# Editing a nanobody against a DJ-1/PfpI family protein

The target is a DJ-1/PfpI family protein from Campylobacterales, possibly a single domain of it.

Target sequence: MARVCVPLAKGFEEIEAVSLIDVMRRGGIDVVVAGVNEELVTGANGITLKADTDIKYVIADDLDMIVLPGGWDGTYALAENPTVQQLLKEMQAKEKIVGAICAAP

The site is mostly helical, with the target's W72, D73, Y76, A79 and E80 along one stretch and L68, Q85, L88 and Q92 nearby. The binder is a 117-residue nanobody, numbered sequentially along its chain rather than by an antibody scheme.

Starting nanobody: QVQLQESGGGLVQPGGSLRLSCAASGSVSSIYDYGWYRQAPGKQRELVAAINADGDTYYADSVKGRFTISRDNAKNTVYLQMNSLKPEDTAVYYCTALDLEVLELYWGQGTQVTVSS

A model of the two together, with the target as the first chain:
């Protein structure tokens, strides 16, 4: 079973994030929603999601893919975060899939 | 590697204007977003403005209507026009470039903007 991480930071794009999570789970994919230092993550349009875990507990060996939702504030928060950056570098070094939804609406 | 060089900072009176420029060089083909951050003494860095390859823009609420970001793709240069400057705009301004393929944020060295009588 494929396992995919969807990291969420404050300001994430809710339509993109929820669509990714829902569609992948309907397809039988094990989706882990990981918050960036927050359990309850509020998106760009005021919708709050409860994450499954914190990004600090996510390790690249457990994943097949990491998918980044959009949102101006959310994307830049992920880009600034050292833990997210370390995970992305490990995914790339292990030749695992890194995907991104367009950052700018 | 991407290198970013800012220019245009300085001292300006309240209500004045400044235009910051940032020249990007190096491996720029994968850069999708350019942006400007600022950091005032004792405060966290904040994203002030960003512009993507399609020309869509983002502004922080504190600068919306006063600041304008633009880019010149032929010169790999991004600009920040700052109008109606206030003392609270005083900060070091950093140019940034975002490589969307790996979500890596490159930083310039920063340029000081001081808004004071």
């Amino acid at each position: 079973m494929a396992r995919v991480c969807v990291p969420l930071a404050k300001g994430f794009e809710e339509i993109e994030a929820v669509s990714l999570i829902d569609v992948m789970r309907r397809g039988g994919i094990d989706v882990v929603v990981a918050g960036v230092n927050e359990e309850l993550v509020t998106g760009a349009n005021g919708i709050t999601l409860k994450a499954d875990t914190d990004i600090k507990y996510v390790i690249a060996d457990d994943l097949d893919m990491i998918v980044l939702p959009g949102g101006w504030d959310g994307t830049y928060a992920l880009a600034e975060n050292p833990t997210v950056q370390q995970l992305l570098k490990e995914m790339q070094a292990k030749e695992k899939i890194v995907g991104a939804i367009c950052a700018a609406p | 590697q991407v290198q970013l060089q800012e220019s245009g900072g300085g001292l300006v009176q309240p209500g004045g204007s400044l235009r910051l420029s940032c020249a990007a060089s190096g491996s720029v083909s994968s850069i999708y977003d350019y942006g400007w951050y600022r950091q005032a003494p004792g405060k966290q860095r904040e994203l002030v403005a960003a512009i993507n390859a399609d020309g869509d823009t983002y502004y922080a609420d504190s600068v919306k209507g006063r600041f304008t970001i633009s880019r010149d793709n032929a010169k790999n240069t991004v600009y920040l026009q700052m109008n109606s400057l206030k003392p609270e705009d005083t900060a070091v301004y950093y140019c940034t470039a975002l490589d969307l393929e790996v979500l890596e944020l490159y930083w310039g060295q920063g340029t000081q903007v001081t808004v004071s009588s």

All structures and outcomes here are computed, and none is confirmed by experiment. Each step edits the incumbent, the best design so far, and is compared with it. Edits are always to the nanobody.

## CDR2 and the surrounding loops

Step 1. What does Y58H do in CDR2?

Result: It is predicted to boost binding, and joins the incumbent. Like tyrosine, histidine rests against the target's W72 and hydrogen-bonds to D73, though it no longer packs against that aspartate. Elsewhere, the binder's D33 and V102 lose packing against the target's Y76 and Q92. The smaller ring may fit more comfortably, but the contacts alone do not explain the gain.

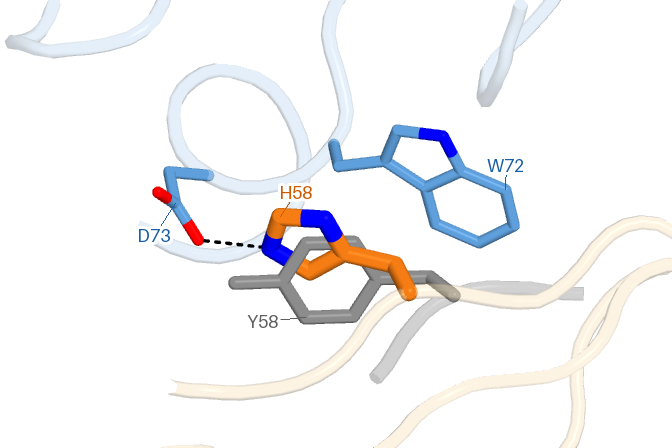
Y58H beside the target's W72 and D73, with old side chains gray, new ones orange and target residues blue. Each close-up shows one of several predicted models, with close polar atoms joined by dashes; a bond that most other predictions lack is treated as absent in the text.

Step 2. How does A50T in CDR2 fare with L103F in CDR3?

Result: The pair is expected to hurt. Threonine keeps alanine's contacts with the target's W72 and Y76 and adds a hydrogen bond to W72. Phenylalanine keeps leucine's neighbors, the target's L68, L78, A79 and L88, and also reaches T75. However, the binder's H58 loses its hydrogen bond to D73, so the extra bulk may shift the fit.

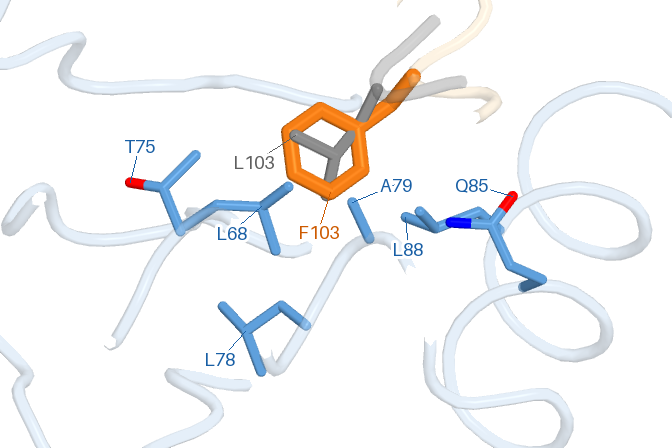
L103F among the target's L68, T75, L78, A79, Q85 and L88.

Step 3. What about D33E, N52M and V102I, one in each CDR?

Result: Predicted binding is greatly diminished, and the nanobody has no reliable placement. In the incumbent, D33 hydrogen-bonds to the target's Y76, N52 lies against W72, and V102 grazes L88 and Q92. Methionine is longer and less polar than asparagine and might crowd W72, but its effect is not isolated.

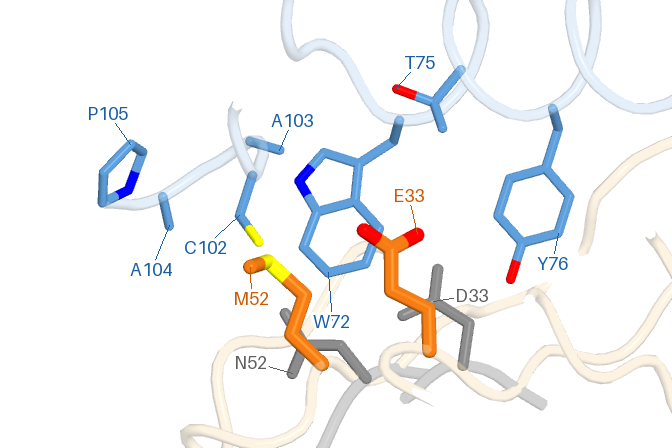
N52M and D33E near the target's W72, T75 and Y76.

## CDR1 and its partners

Step 4. What happens with D33L in CDR1 and the reversion H58Y?

Result: These are expected to hurt badly, leaving the complex without a dependable model. Leucine cannot make aspartate's hydrogen bond to the target's Y76. Since the starting design accommodates tyrosine at 58, D33L is the likelier cause.

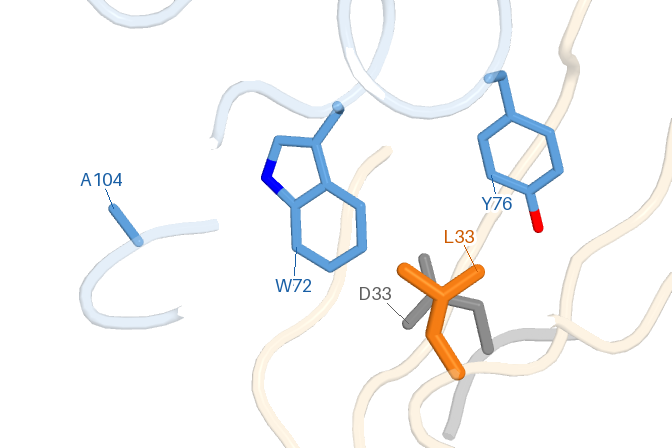
D33L with the target's W72, Y76 and A104.

Step 5. And if H58Y comes with Y34F in CDR1 and L105P in CDR3?

Result: Binding is predicted to diminish sharply, and the arrangement becomes uncertain. The binder's Y34 only brushes the target's Y76, whereas its L105 sits against that ring. Proline removes the leucine side chain and constrains the backbone, a plausible but unproven source of trouble.

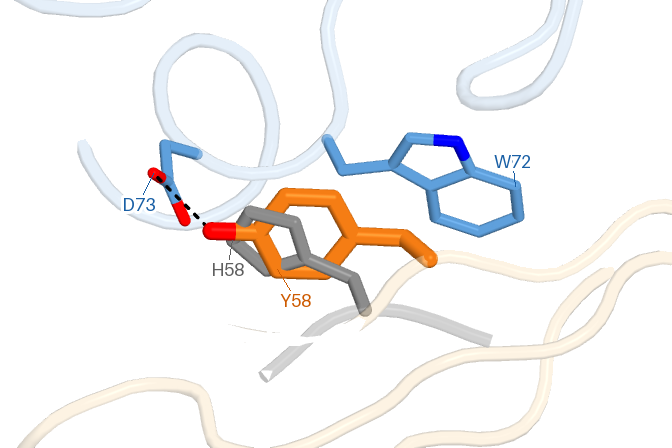
H58Y next to the target's W72 and D73.

## CDR3 and the hydrophobic patch

Step 6. What follows from L103I and L105W, both in CDR3?

Result: This combination is expected to hurt. The binder's L103 nestles among the target's L68, L78, A79 and L88, with a backbone hydrogen bond to Q85. Isoleucine gives all this up and touches V98 instead. Tryptophan leaves Y76 for L68 and A79, and the binder's V102 gains a backbone hydrogen bond to Q92. The loop appears to settle into a different, poorer register.

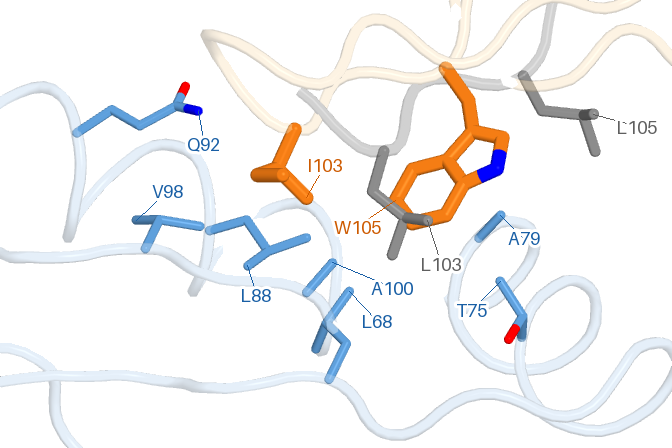
L103I and L105W with target residues including L68, A79, L88 and V98.

Step 7. How do D56L in CDR2 and L98Q and L103M in CDR3 fare?

Result: A large loss of binding is predicted, with no trustworthy docking. The binder's D56 only skims the target's W72, but L98 leans on Y76 and L103 occupies the hydrophobic patch. Polar glutamine may be a poor partner for the tyrosine ring, although any of the edits could contribute.

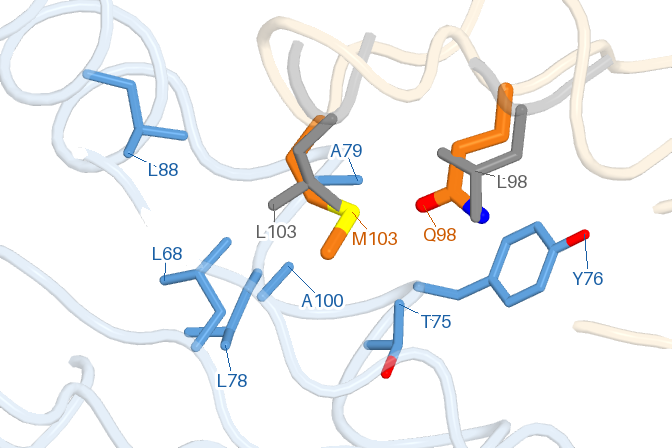
L103M and L98Q near the target's L68, Y76, L78, A79 and L88.

## Around the target's W72 and Y76

Step 8. What comes of D33Y in CDR1 with A50I and H58L in CDR2?

Result: The trio is expected to hurt severely, and no clear binding arrangement emerges. It enlarges the binder's D33 and A50, both beside the target's Y76, and removes the histidine that hydrogen-bonds to D73. Crowding and lost polar contacts are both possible causes.

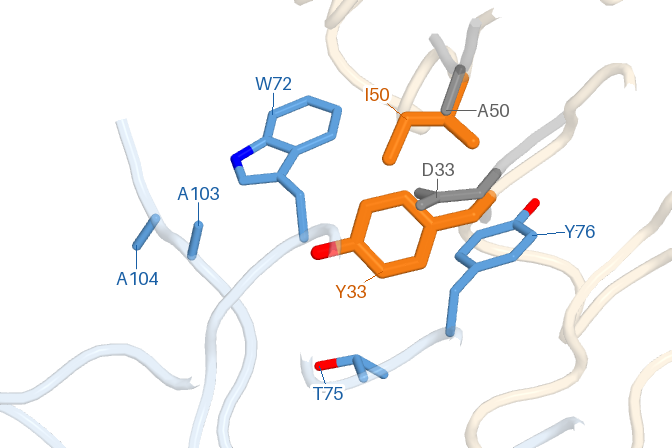
D33Y and A50I near the target's W72, T75 and Y76.

Step 9. What does A50L do alone?

Result: It is predicted to diminish binding greatly. Leucine touches the target's W72 and Y76 just as alanine does, but the binder's framework residue L47 loses contact with Y76. This suggests that there is little spare room at 50, and that a larger side chain props the surfaces apart. The threonine and isoleucine results fit that reading.

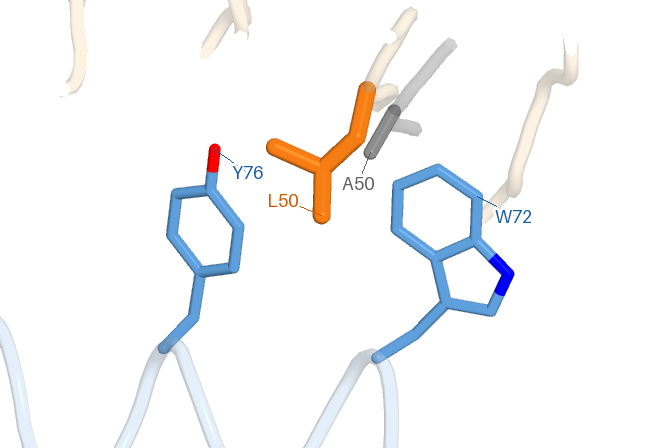
A50L against the target's W72 and Y76.

Step 10. What if D33L is paired with D56W in CDR2?

Result: The expected harm is large, and the nanobody's position is unresolved. Tryptophan adds bulk at the rim, near the target's W72, while leucine again removes the hydrogen bond to Y76. The echo of step 4 strengthens the suspicion against D33L.

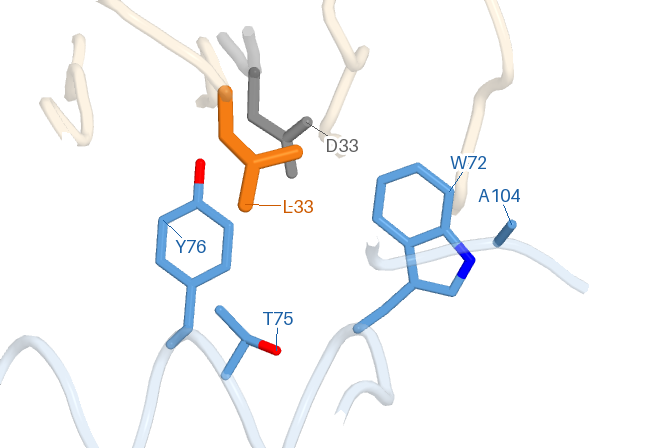
D33L near the target's W72, T75, Y76 and A104.

## The rim and the CDR3 contacts

Step 11. How does D56F fare with L103M?

Result: Together they are predicted to diminish binding. Phenylalanine reaches the target's A104 and P105, which aspartate does not. Methionine keeps the target's L68 and L88 and the backbone bond to Q85, but trades L78 and A79 for T75. Its unbranched chain may fill the patch less snugly than leucine.

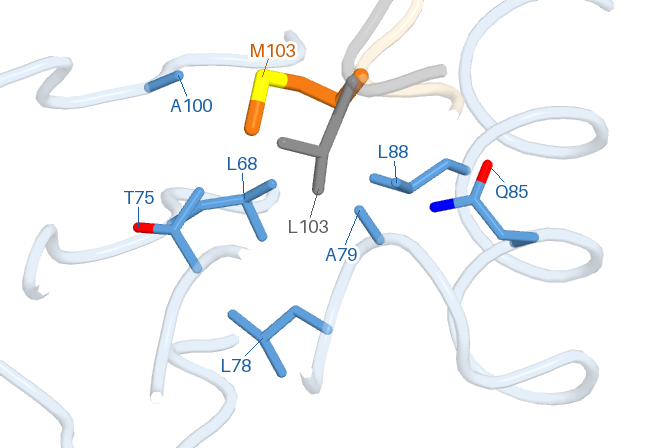
L103M among the target's L68, T75, L78, A79, Q85 and L88.

Step 12. What about D33H, D56W and L105I?

Result: This set is expected to hurt. Histidine lies against the target's W72 and Y76 but lacks aspartate's hydrogen bond, tryptophan reaches the target's P105, and isoleucine touches A79 instead of Y76. The binder's E101 gains a backbone hydrogen bond to Q92. The new contacts apparently fail to offset the losses at Y76.

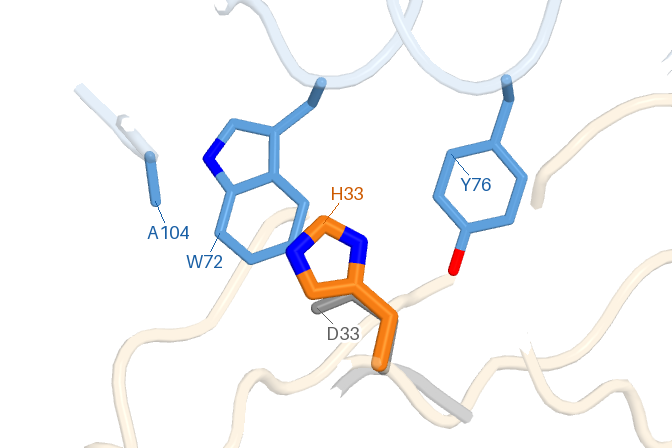
D33H with the target's W72, Y76 and A104.

## Across the CDR loops

Step 13. What do Y32D and D33E in CDR1 do with V102I in CDR3?

Result: They are predicted to boost binding, and all three enter the incumbent. Glutamate preserves the hydrogen bond to the target's Y76, isoleucine only grazes Q92, and neither residue at 32 makes a lasting contact. The contacts do not account for the gain. D33E and V102I also appear in step 3, which casts suspicion on N52M there, unless Y32D is compensating here.

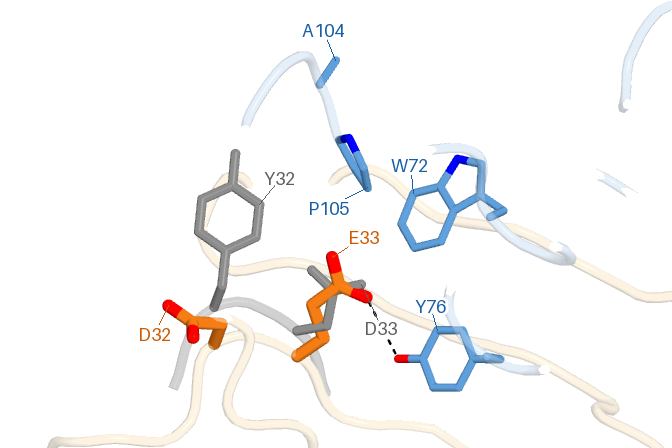
D33E and Y32D with the target's W72, Y76, A104 and P105.

Step 14. What does N52D do in CDR2?

Result: Predicted binding is essentially unchanged, and the incumbent keeps N52. Aspartate has nearly the shape of asparagine and rests against the target's W72 in its place, so size may matter more than charge here.

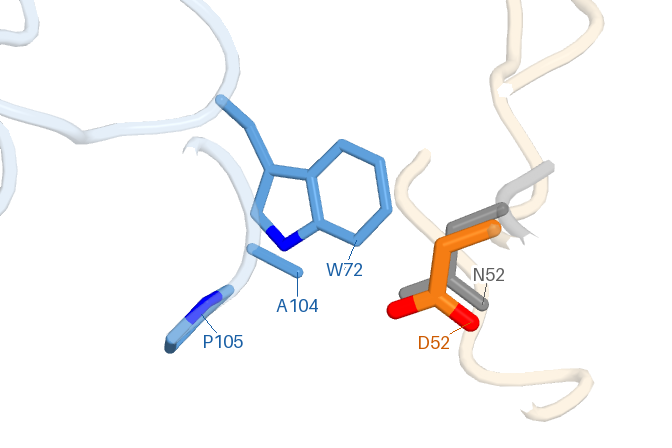
N52D near the target's W72, A104 and P105.

Step 15. How do D99R and I102L fare in CDR3?

Result: The pair is expected to help, and both edits are carried forward. Where isoleucine only brushes the target's Q92, leucine settles against Q92 and V98. Branching farther from the backbone may give it better reach. Position 99 has no persistent target contact before or after, but the charge reversal could still contribute.

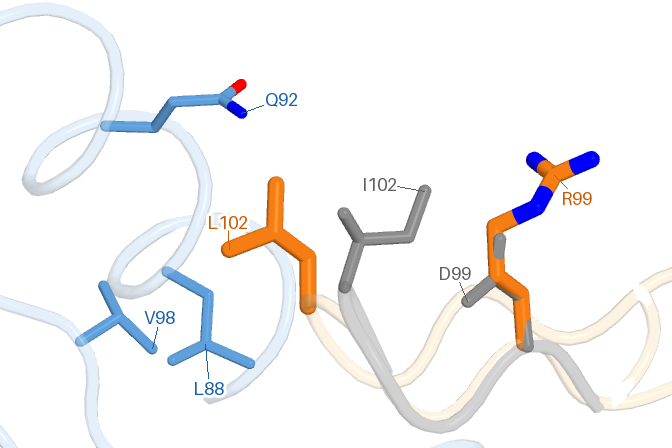
I102L and D99R with the target's L88, Q92 and V98.

Step 16. What happens with L98I and L105V in CDR3?

Result: Binding is predicted to diminish steeply. Isoleucine still meets the target's Y76, but the shorter valine keeps only A79, giving up leucine's contacts with Y76 and E80. The binder's E33 also loses its hydrogen bond to Y76. A looser hold on that tyrosine is a likely explanation.

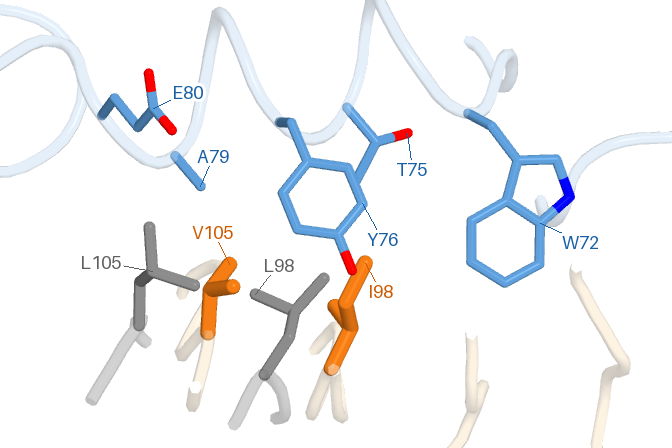
L105V and L98I near the target's Y76, A79 and E80.

## The whole interface

The best design comes from step 15 and differs from the start by Y32D, D33E, Y58H, D99R and V102L. Its interface is modelled with confidence, and its predicted binding is far better than the starting nanobody's.

Final nanobody: QVQLQESGGGLVQPGGSLRLSCAASGSVSSIDEYGWYRQAPGKQRELVAAINADGDTHYADSVKGRFTISRDNAKNTVYLQMNSLKPEDTAVYYCTALRLELLELYWGQGTQVTVSS

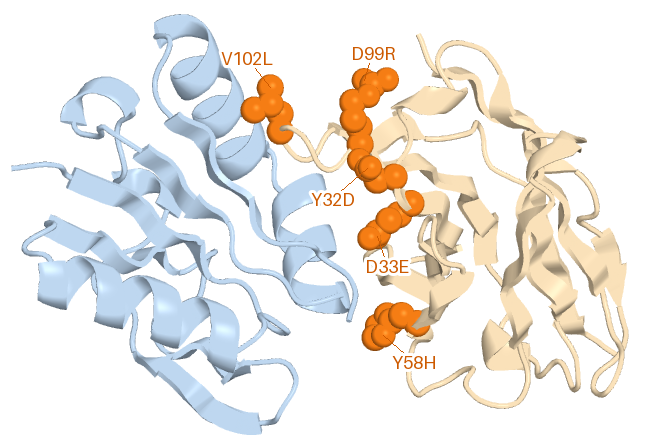
The final complex, with the target pale blue, the binder pale orange and side chains that differ from the start as orange spheres.

The predictions favor a binder that surrounds the target's Y76. That means an acidic hydrogen-bond partner at 33, leucines at 98 and 105, and the framework's L47 and Y37, both unedited, with Y37 also hydrogen-bonding to the target's E80. Beside the target's W72, they favor a tiny alanine at 50, a compact polar residue at 52, and histidine at 58 to pair with D73. In CDR3, leucine at 103 suits the target's L68, L78, A79 and L88, while leucine at 102 reaches Q92 and V98.

The clearest thing to avoid is bulk at 50. On the weaker evidence of combined edits, the predictions also discourage losing the acid at 33, placing large hydrophobic residues at 56, and replacing the leucines at 98, 103 or 105.